Researcher: A binder at this site must pair with an exposed strand edge and cover aromatic side chains set among charged ones. The target is the SAM-dependent methyltransferase domain of rice DNA (cytosine-5)-methyltransferase DRM1A.

Target sequence: VHRNLPDQALGPPFFYYENVALAPKGVWTTISRFLYDIYPEFVYSKYFCAAARKRGYIHNLPIKNRNYTRGVSRTARYRALGNSFQVDTVAYHLSVLRDIFPNGMNVLSLFSGIGGAEVALHRLGICMKTVVLVEISEVNMTLLRSWWDQTQTGTLIEIADVQNLTAERIELFIRRFGGFDLVIGGSPCNNLAGSNRYHRDGLEGKHSALFYHYYRILDSVKTIMASI

Starting minibinder, 85 residues: LTLADFPPAEIKEMMNDVVNLLMAFRNDDRDEDSDKDYGVTYEQNEEYADDPDFHQYDAYVDGEWVGRVVVFVDDDGELEIKILR

Modeller: All structures and binding effects here are predictions, not measurements. Each variant is made from the current lead, the best design so far, and compared with it.

Researcher: How does F72L change predicted affinity?

Modeller: Predicted affinity rises, and F72L is carried forward. On binder strand 3, phenylalanine rests against target Y92, whereas leucine has no steady partner. The gain may be indirect: the binder shifts, its D51 forms a salt bridge with target R66, and its K82 no longer sits near that like charge.

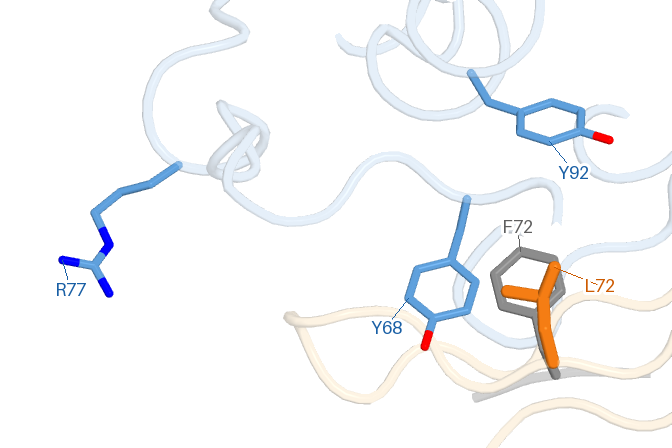
F72L near target Y68, R77 and Y92, with the old side chain gray, the new one orange and target residues blue. Dashes in these pictures mark polar contacts in a single prediction; only those that persist from model to model count as bonds in the text.

Researcher: What does E78D do to recognition of the target?

Modeller: Predicted recognition is essentially the same, so the current lead stays. This strand 4 residue keeps touching target Y47. In a shifted pose, it trades attraction to target R74 and repulsion from D88 for hydrogen bonds to Q86 and the F48 backbone.

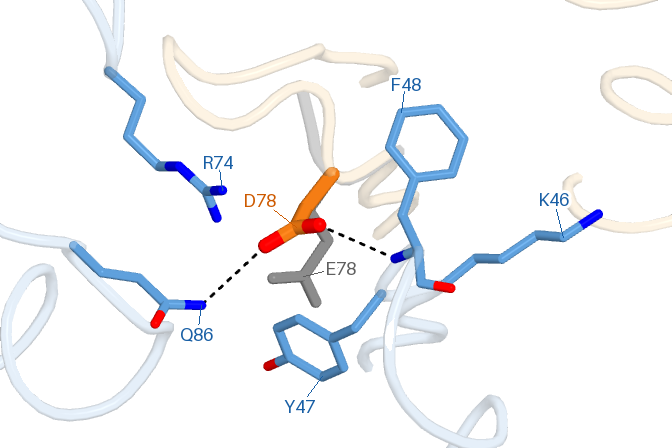
E78D near target Y47, F48, R74 and Q86, with the old binder laid onto the new pose.

Researcher: With L72M and D75E, is the binder less sticky?

Modeller: Yes, it is predicted to be less sticky, and neither is kept. Methionine reaches target R74, and the loop glutamate bonds with target R79 and S84 where aspartate only grazed the surface. However, the binder moves and loses its salt bridge to target R66. Neither mutation can be blamed alone.

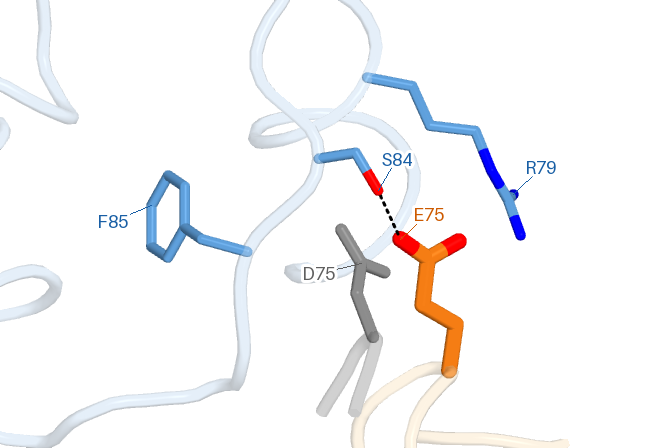
D75E near target R79, S84 and F85, with the old binder laid onto the new pose.

Researcher: Is the variant with R26F and E80T a poorer binder than the current lead?

Modeller: Yes, it is predicted to be poorer and is set aside. Position 26, on helix 1, still touches target Y39. On strand 4, threonine hydrogen-bonds to target S45, replacing glutamate's contacts with V43 and T89. The pose shifts and binder F25 leaves target F42, so disturbed helix packing may contribute.

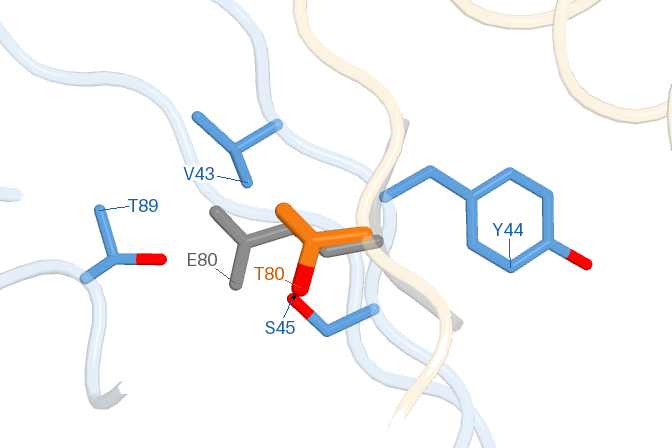
E80T near target V43, S45 and T89, with the old binder laid onto the new pose.

Researcher: Describe the affinity change from V70D with L84Y.

Modeller: Predicted affinity rises slightly, and both join the current lead. Position 70, on strand 3, has no stable contact before or after. On strand 4, tyrosine lies against target E41 and I63, as leucine does. These contacts do not explain the small gain.

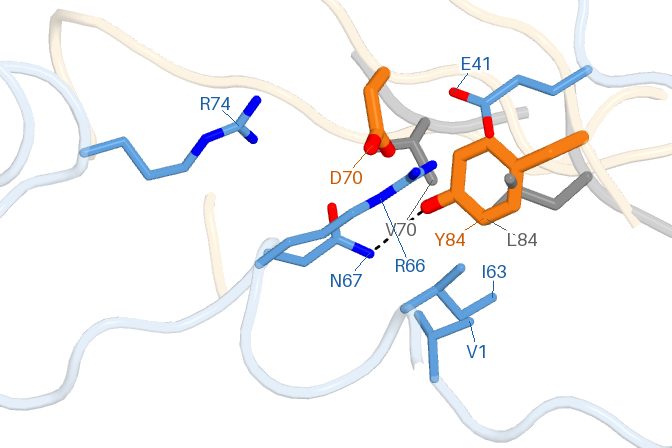
L84Y and V70D with target E41, I63, R66 and N67.

Researcher: How does F54A affect recognition?

Modeller: Modelled recognition looks much the same, and F54 stays. Neither side chain at this strand 2 position holds a lasting target contact here, which may be why the ring is dispensable.

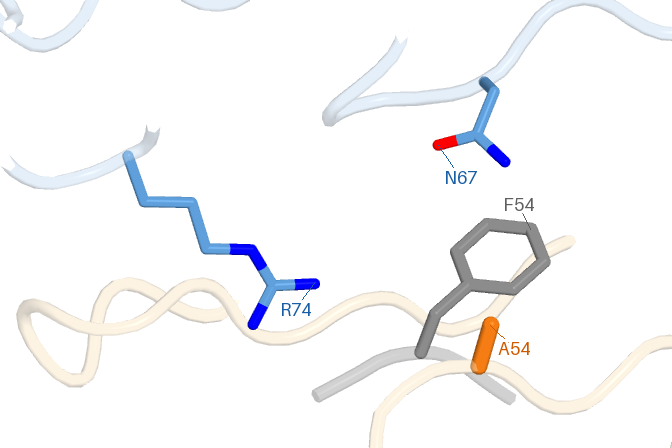
F54A near target N67 and R74.

Researcher: Does R85L make the binder less sticky?

Modeller: Yes, less sticky in the prediction, so arginine stays. Both versions of the binder's terminal residue touch target Y39, but binder L22 loses its contact with that ring. Arginine's flat, positive group may suit an aromatic face better than leucine does.

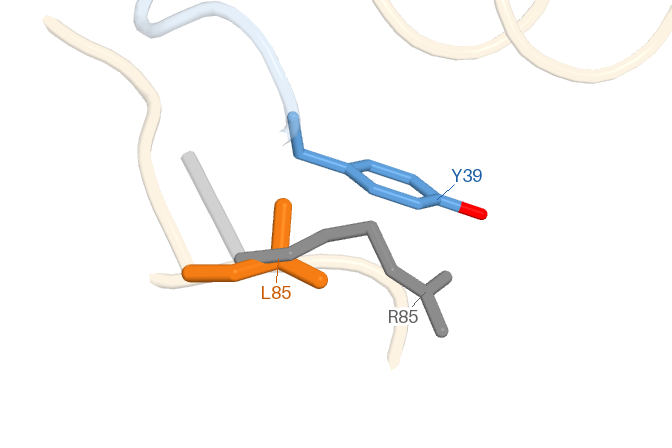
R85L beside target Y39.

Researcher: Is R85E a poorer binder than the current lead?

Modeller: Yes, it is predicted to be poorer and is dropped. Glutamate also touches target Y39, but binder L22 and R26 both lose hold of it. With a neutral and an acidic replacement both unfavorable, arginine plausibly helps organize the packing around this tyrosine.

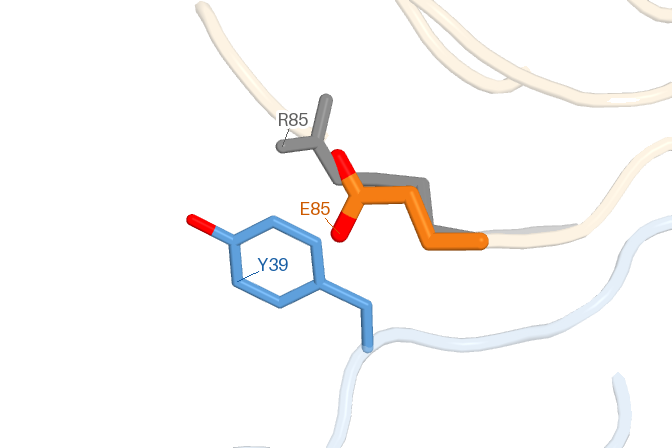
R85E beside target Y39.

Researcher: What happens to affinity with L22Y and E80H?

Modeller: Predicted affinity holds steady, leaving the current lead in place. On helix 1, tyrosine keeps target F42 but loses Y39. Histidine keeps the hydrogen bond to target S45 but loses V43 and T89. As the pose shifts, new packing, including binder V18 against target F42, may compensate.

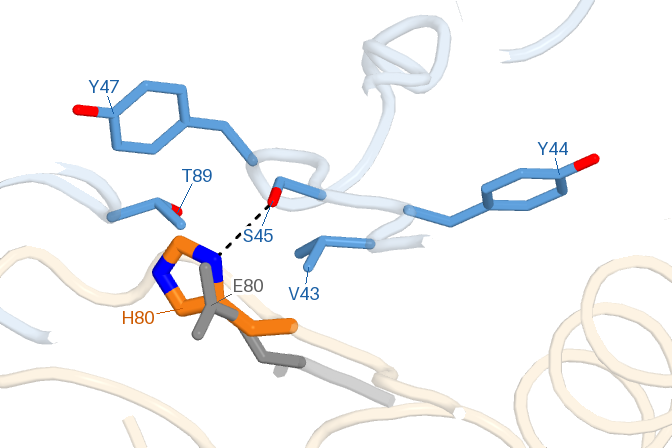
E80H near target V43, S45 and T89.

Researcher: Help me understand the effect of E78W on recognition.

Modeller: Predicted recognition suffers, so glutamate stays. Tryptophan keeps target Y47 and adds R74, R77 and D88, but touching more surface need not help. A bulky ring may displace water from these charged groups without giving them good partners.

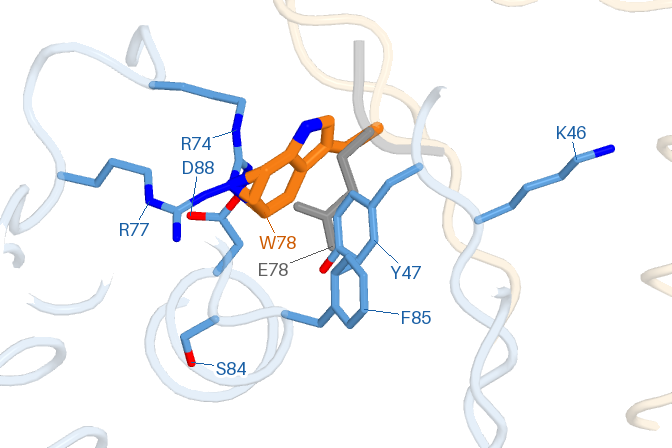
E78W among target Y47, R74, R77 and D88.

Researcher: With D74S, does the binder become less sticky?

Modeller: No, it is predicted to be about equally sticky, and D74 stays. On strand 3, aspartate has no consistent partner, while serine meets target Y78 and F85 in a shifted pose. Losses elsewhere, such as binder K82 leaving target Y92, may offset that.

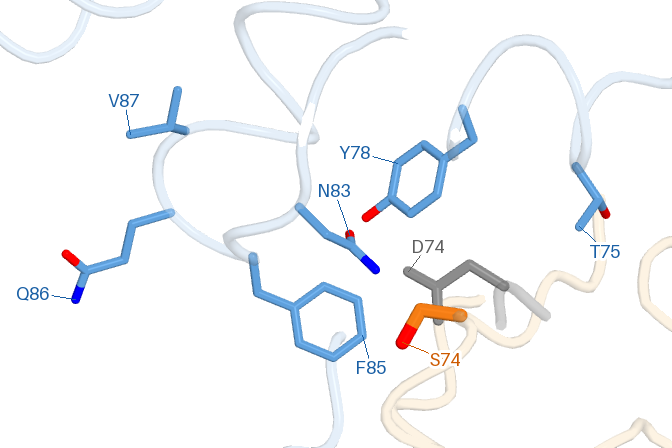
D74S near target Y78 and F85.

Researcher: Does E78M give a poorer binder?

Modeller: Probably, though the prediction leaves some doubt, and it is not kept. Methionine retains target Y47 and adds F85. As with tryptophan, extra nonpolar contact seems not to repay the loss of the acid.

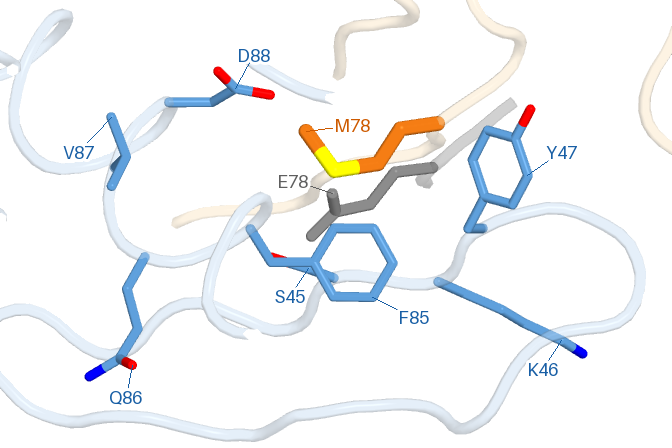
E78M near target Y47, F85 and D88.

Researcher: How does E78D change affinity now that the current lead carries V70D and L84Y?

Modeller: Predicted affinity again holds steady, so E78 remains. Aspartate keeps target Y47 and adds contact with F85, a hydrogen bond to the F48 backbone and a salt bridge with R74. Across these variants, negative charge appears to matter more than added contacts.

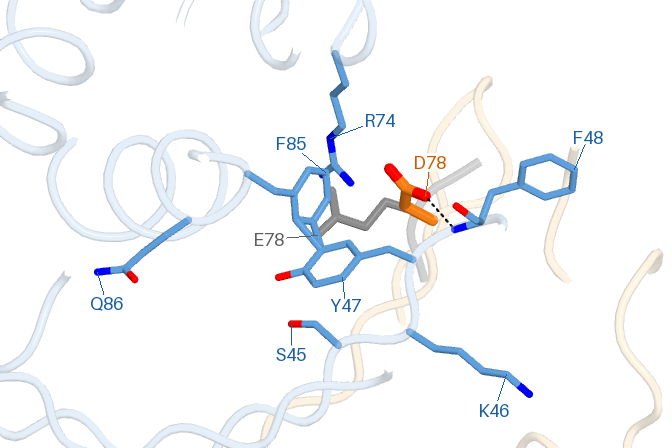
E78D near target Y47, F48, R74 and F85.

Researcher: What do F25L and L72V together do to recognition?

Modeller: Modelled recognition suffers, and both are discarded. On helix 1, F25 nestles among target W28, T29, S32, Y39, P40 and F42, and leucine loses S32 and F42. Valine gains target Y68 where L72 has no regular partner, and the pose shifts. An underfilled pocket is a plausible cause, though the pair does not isolate it.

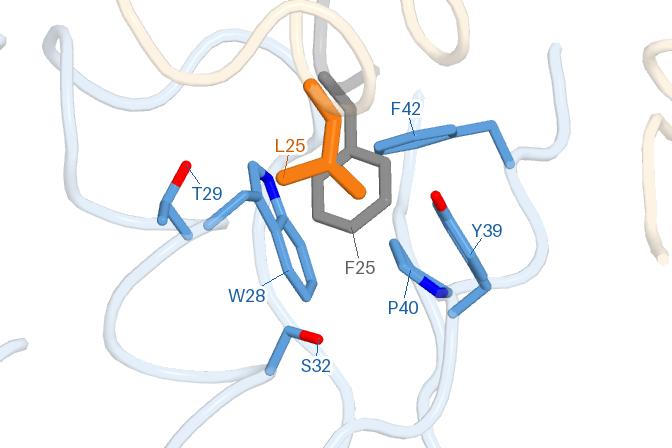
F25L among target W28, T29, S32, Y39, P40 and F42.

Researcher: Is the binder less sticky with K82V?

Modeller: No, it is predicted to be stickier, and K82V is carried forward. On strand 4, lysine touches target V43 and Y92. Valine touches target E41 and V43, while binder L72 now reaches Y92. Removing a long, positive side chain may ease the fit, despite a lost backbone hydrogen bond between binder L79 and target K46.

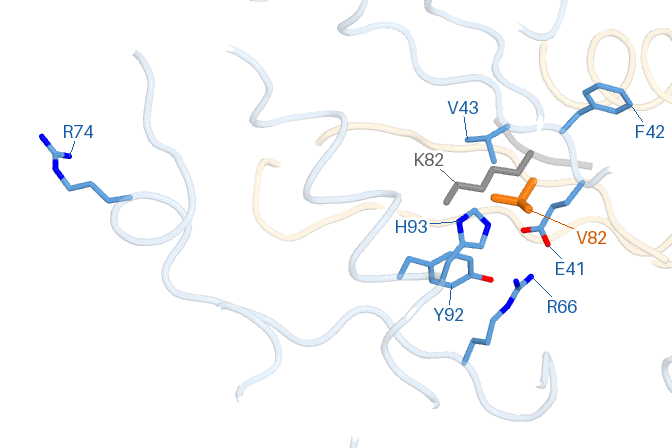
K82V near target E41, V43, R66 and Y92.

Researcher: Is D31M a poorer binder than the current lead?

Modeller: No, it is predicted to be better and becomes the current lead. The loop aspartate already touches target L22 and A23, hydrogen-bonding to the latter's backbone. Methionine keeps both neighbors, bonds backbone to backbone with A23, and extends to target W28 and F42. Its flexible, nonpolar chain probably suits those rings better than a charge does.

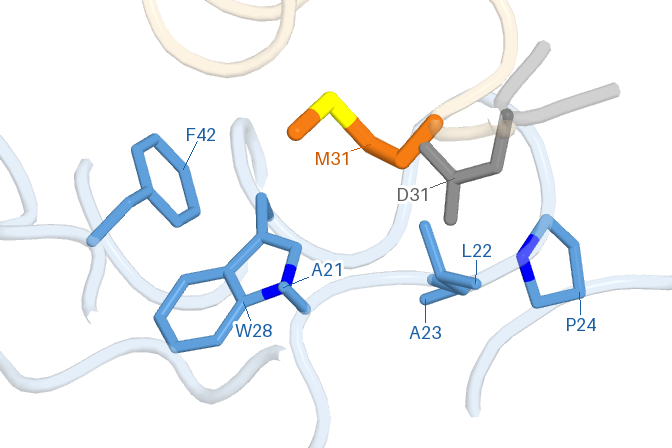
D31M near target L22, A23, W28 and F42.

Researcher: Describe the affinity change from V82S.

Modeller: Predicted affinity holds steady, so valine stays. Serine keeps target V43 but loses E41 and Y92, while binder D53 gains a salt bridge with target R70. This suggests that removing lysine matters more than valine's particular packing.

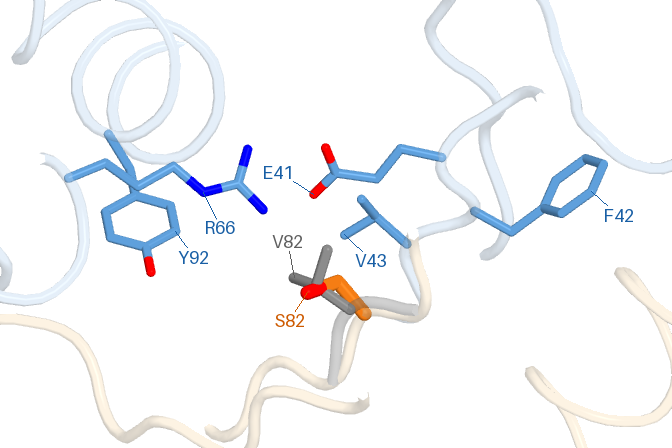
V82S near target E41, V43 and Y92.

Researcher: Which design is best overall?

Modeller: The one carrying D31M, V70D, F72L, K82V and L84Y. It is predicted to bind far better than the start, with a confidently modelled interface.

Final sequence: LTLADFPPAEIKEMMNDVVNLLMAFRNDDRMEDSDKDYGVTYEQNEEYADDPDFHQYDAYVDGEWVGRVDVLVDDDGELEIVIYR

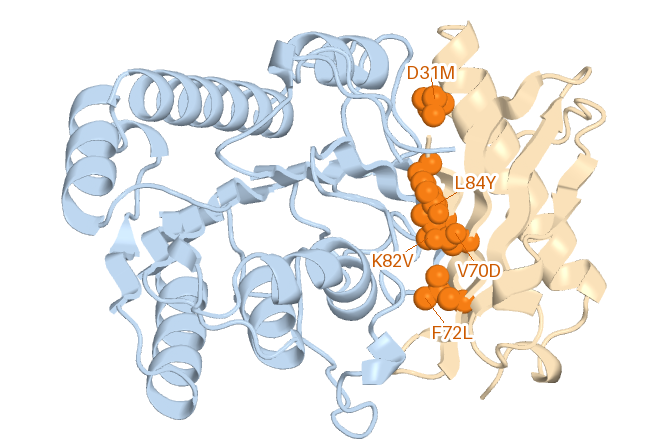
The final complex, with the target pale blue, the binder pale orange and side chains that differ from the start as orange spheres.

Researcher: What does this target want from a binder?

Modeller: The predictions favor a paired strand beside a nonpolar helix face. Binder I81 and I83 form backbone hydrogen bonds with target Y44 and F42. Binder M14, V18, L21 and L22 cover the target's Y44, F42 and Y39, while aromatic F25 and flexible M31 meet target W28 and F42. Around them, binder E10 pairs with target K46, and binder D17 and D33 with target K54.

On the binder, they also favor leucine over phenylalanine at 72, an acid at 78, a small uncharged residue at 82 and arginine at 85. They disfavor bulky nonpolar residues at 78 and leucine or glutamate at 85. Shrinking F25 looks risky too, though that evidence comes from paired mutations.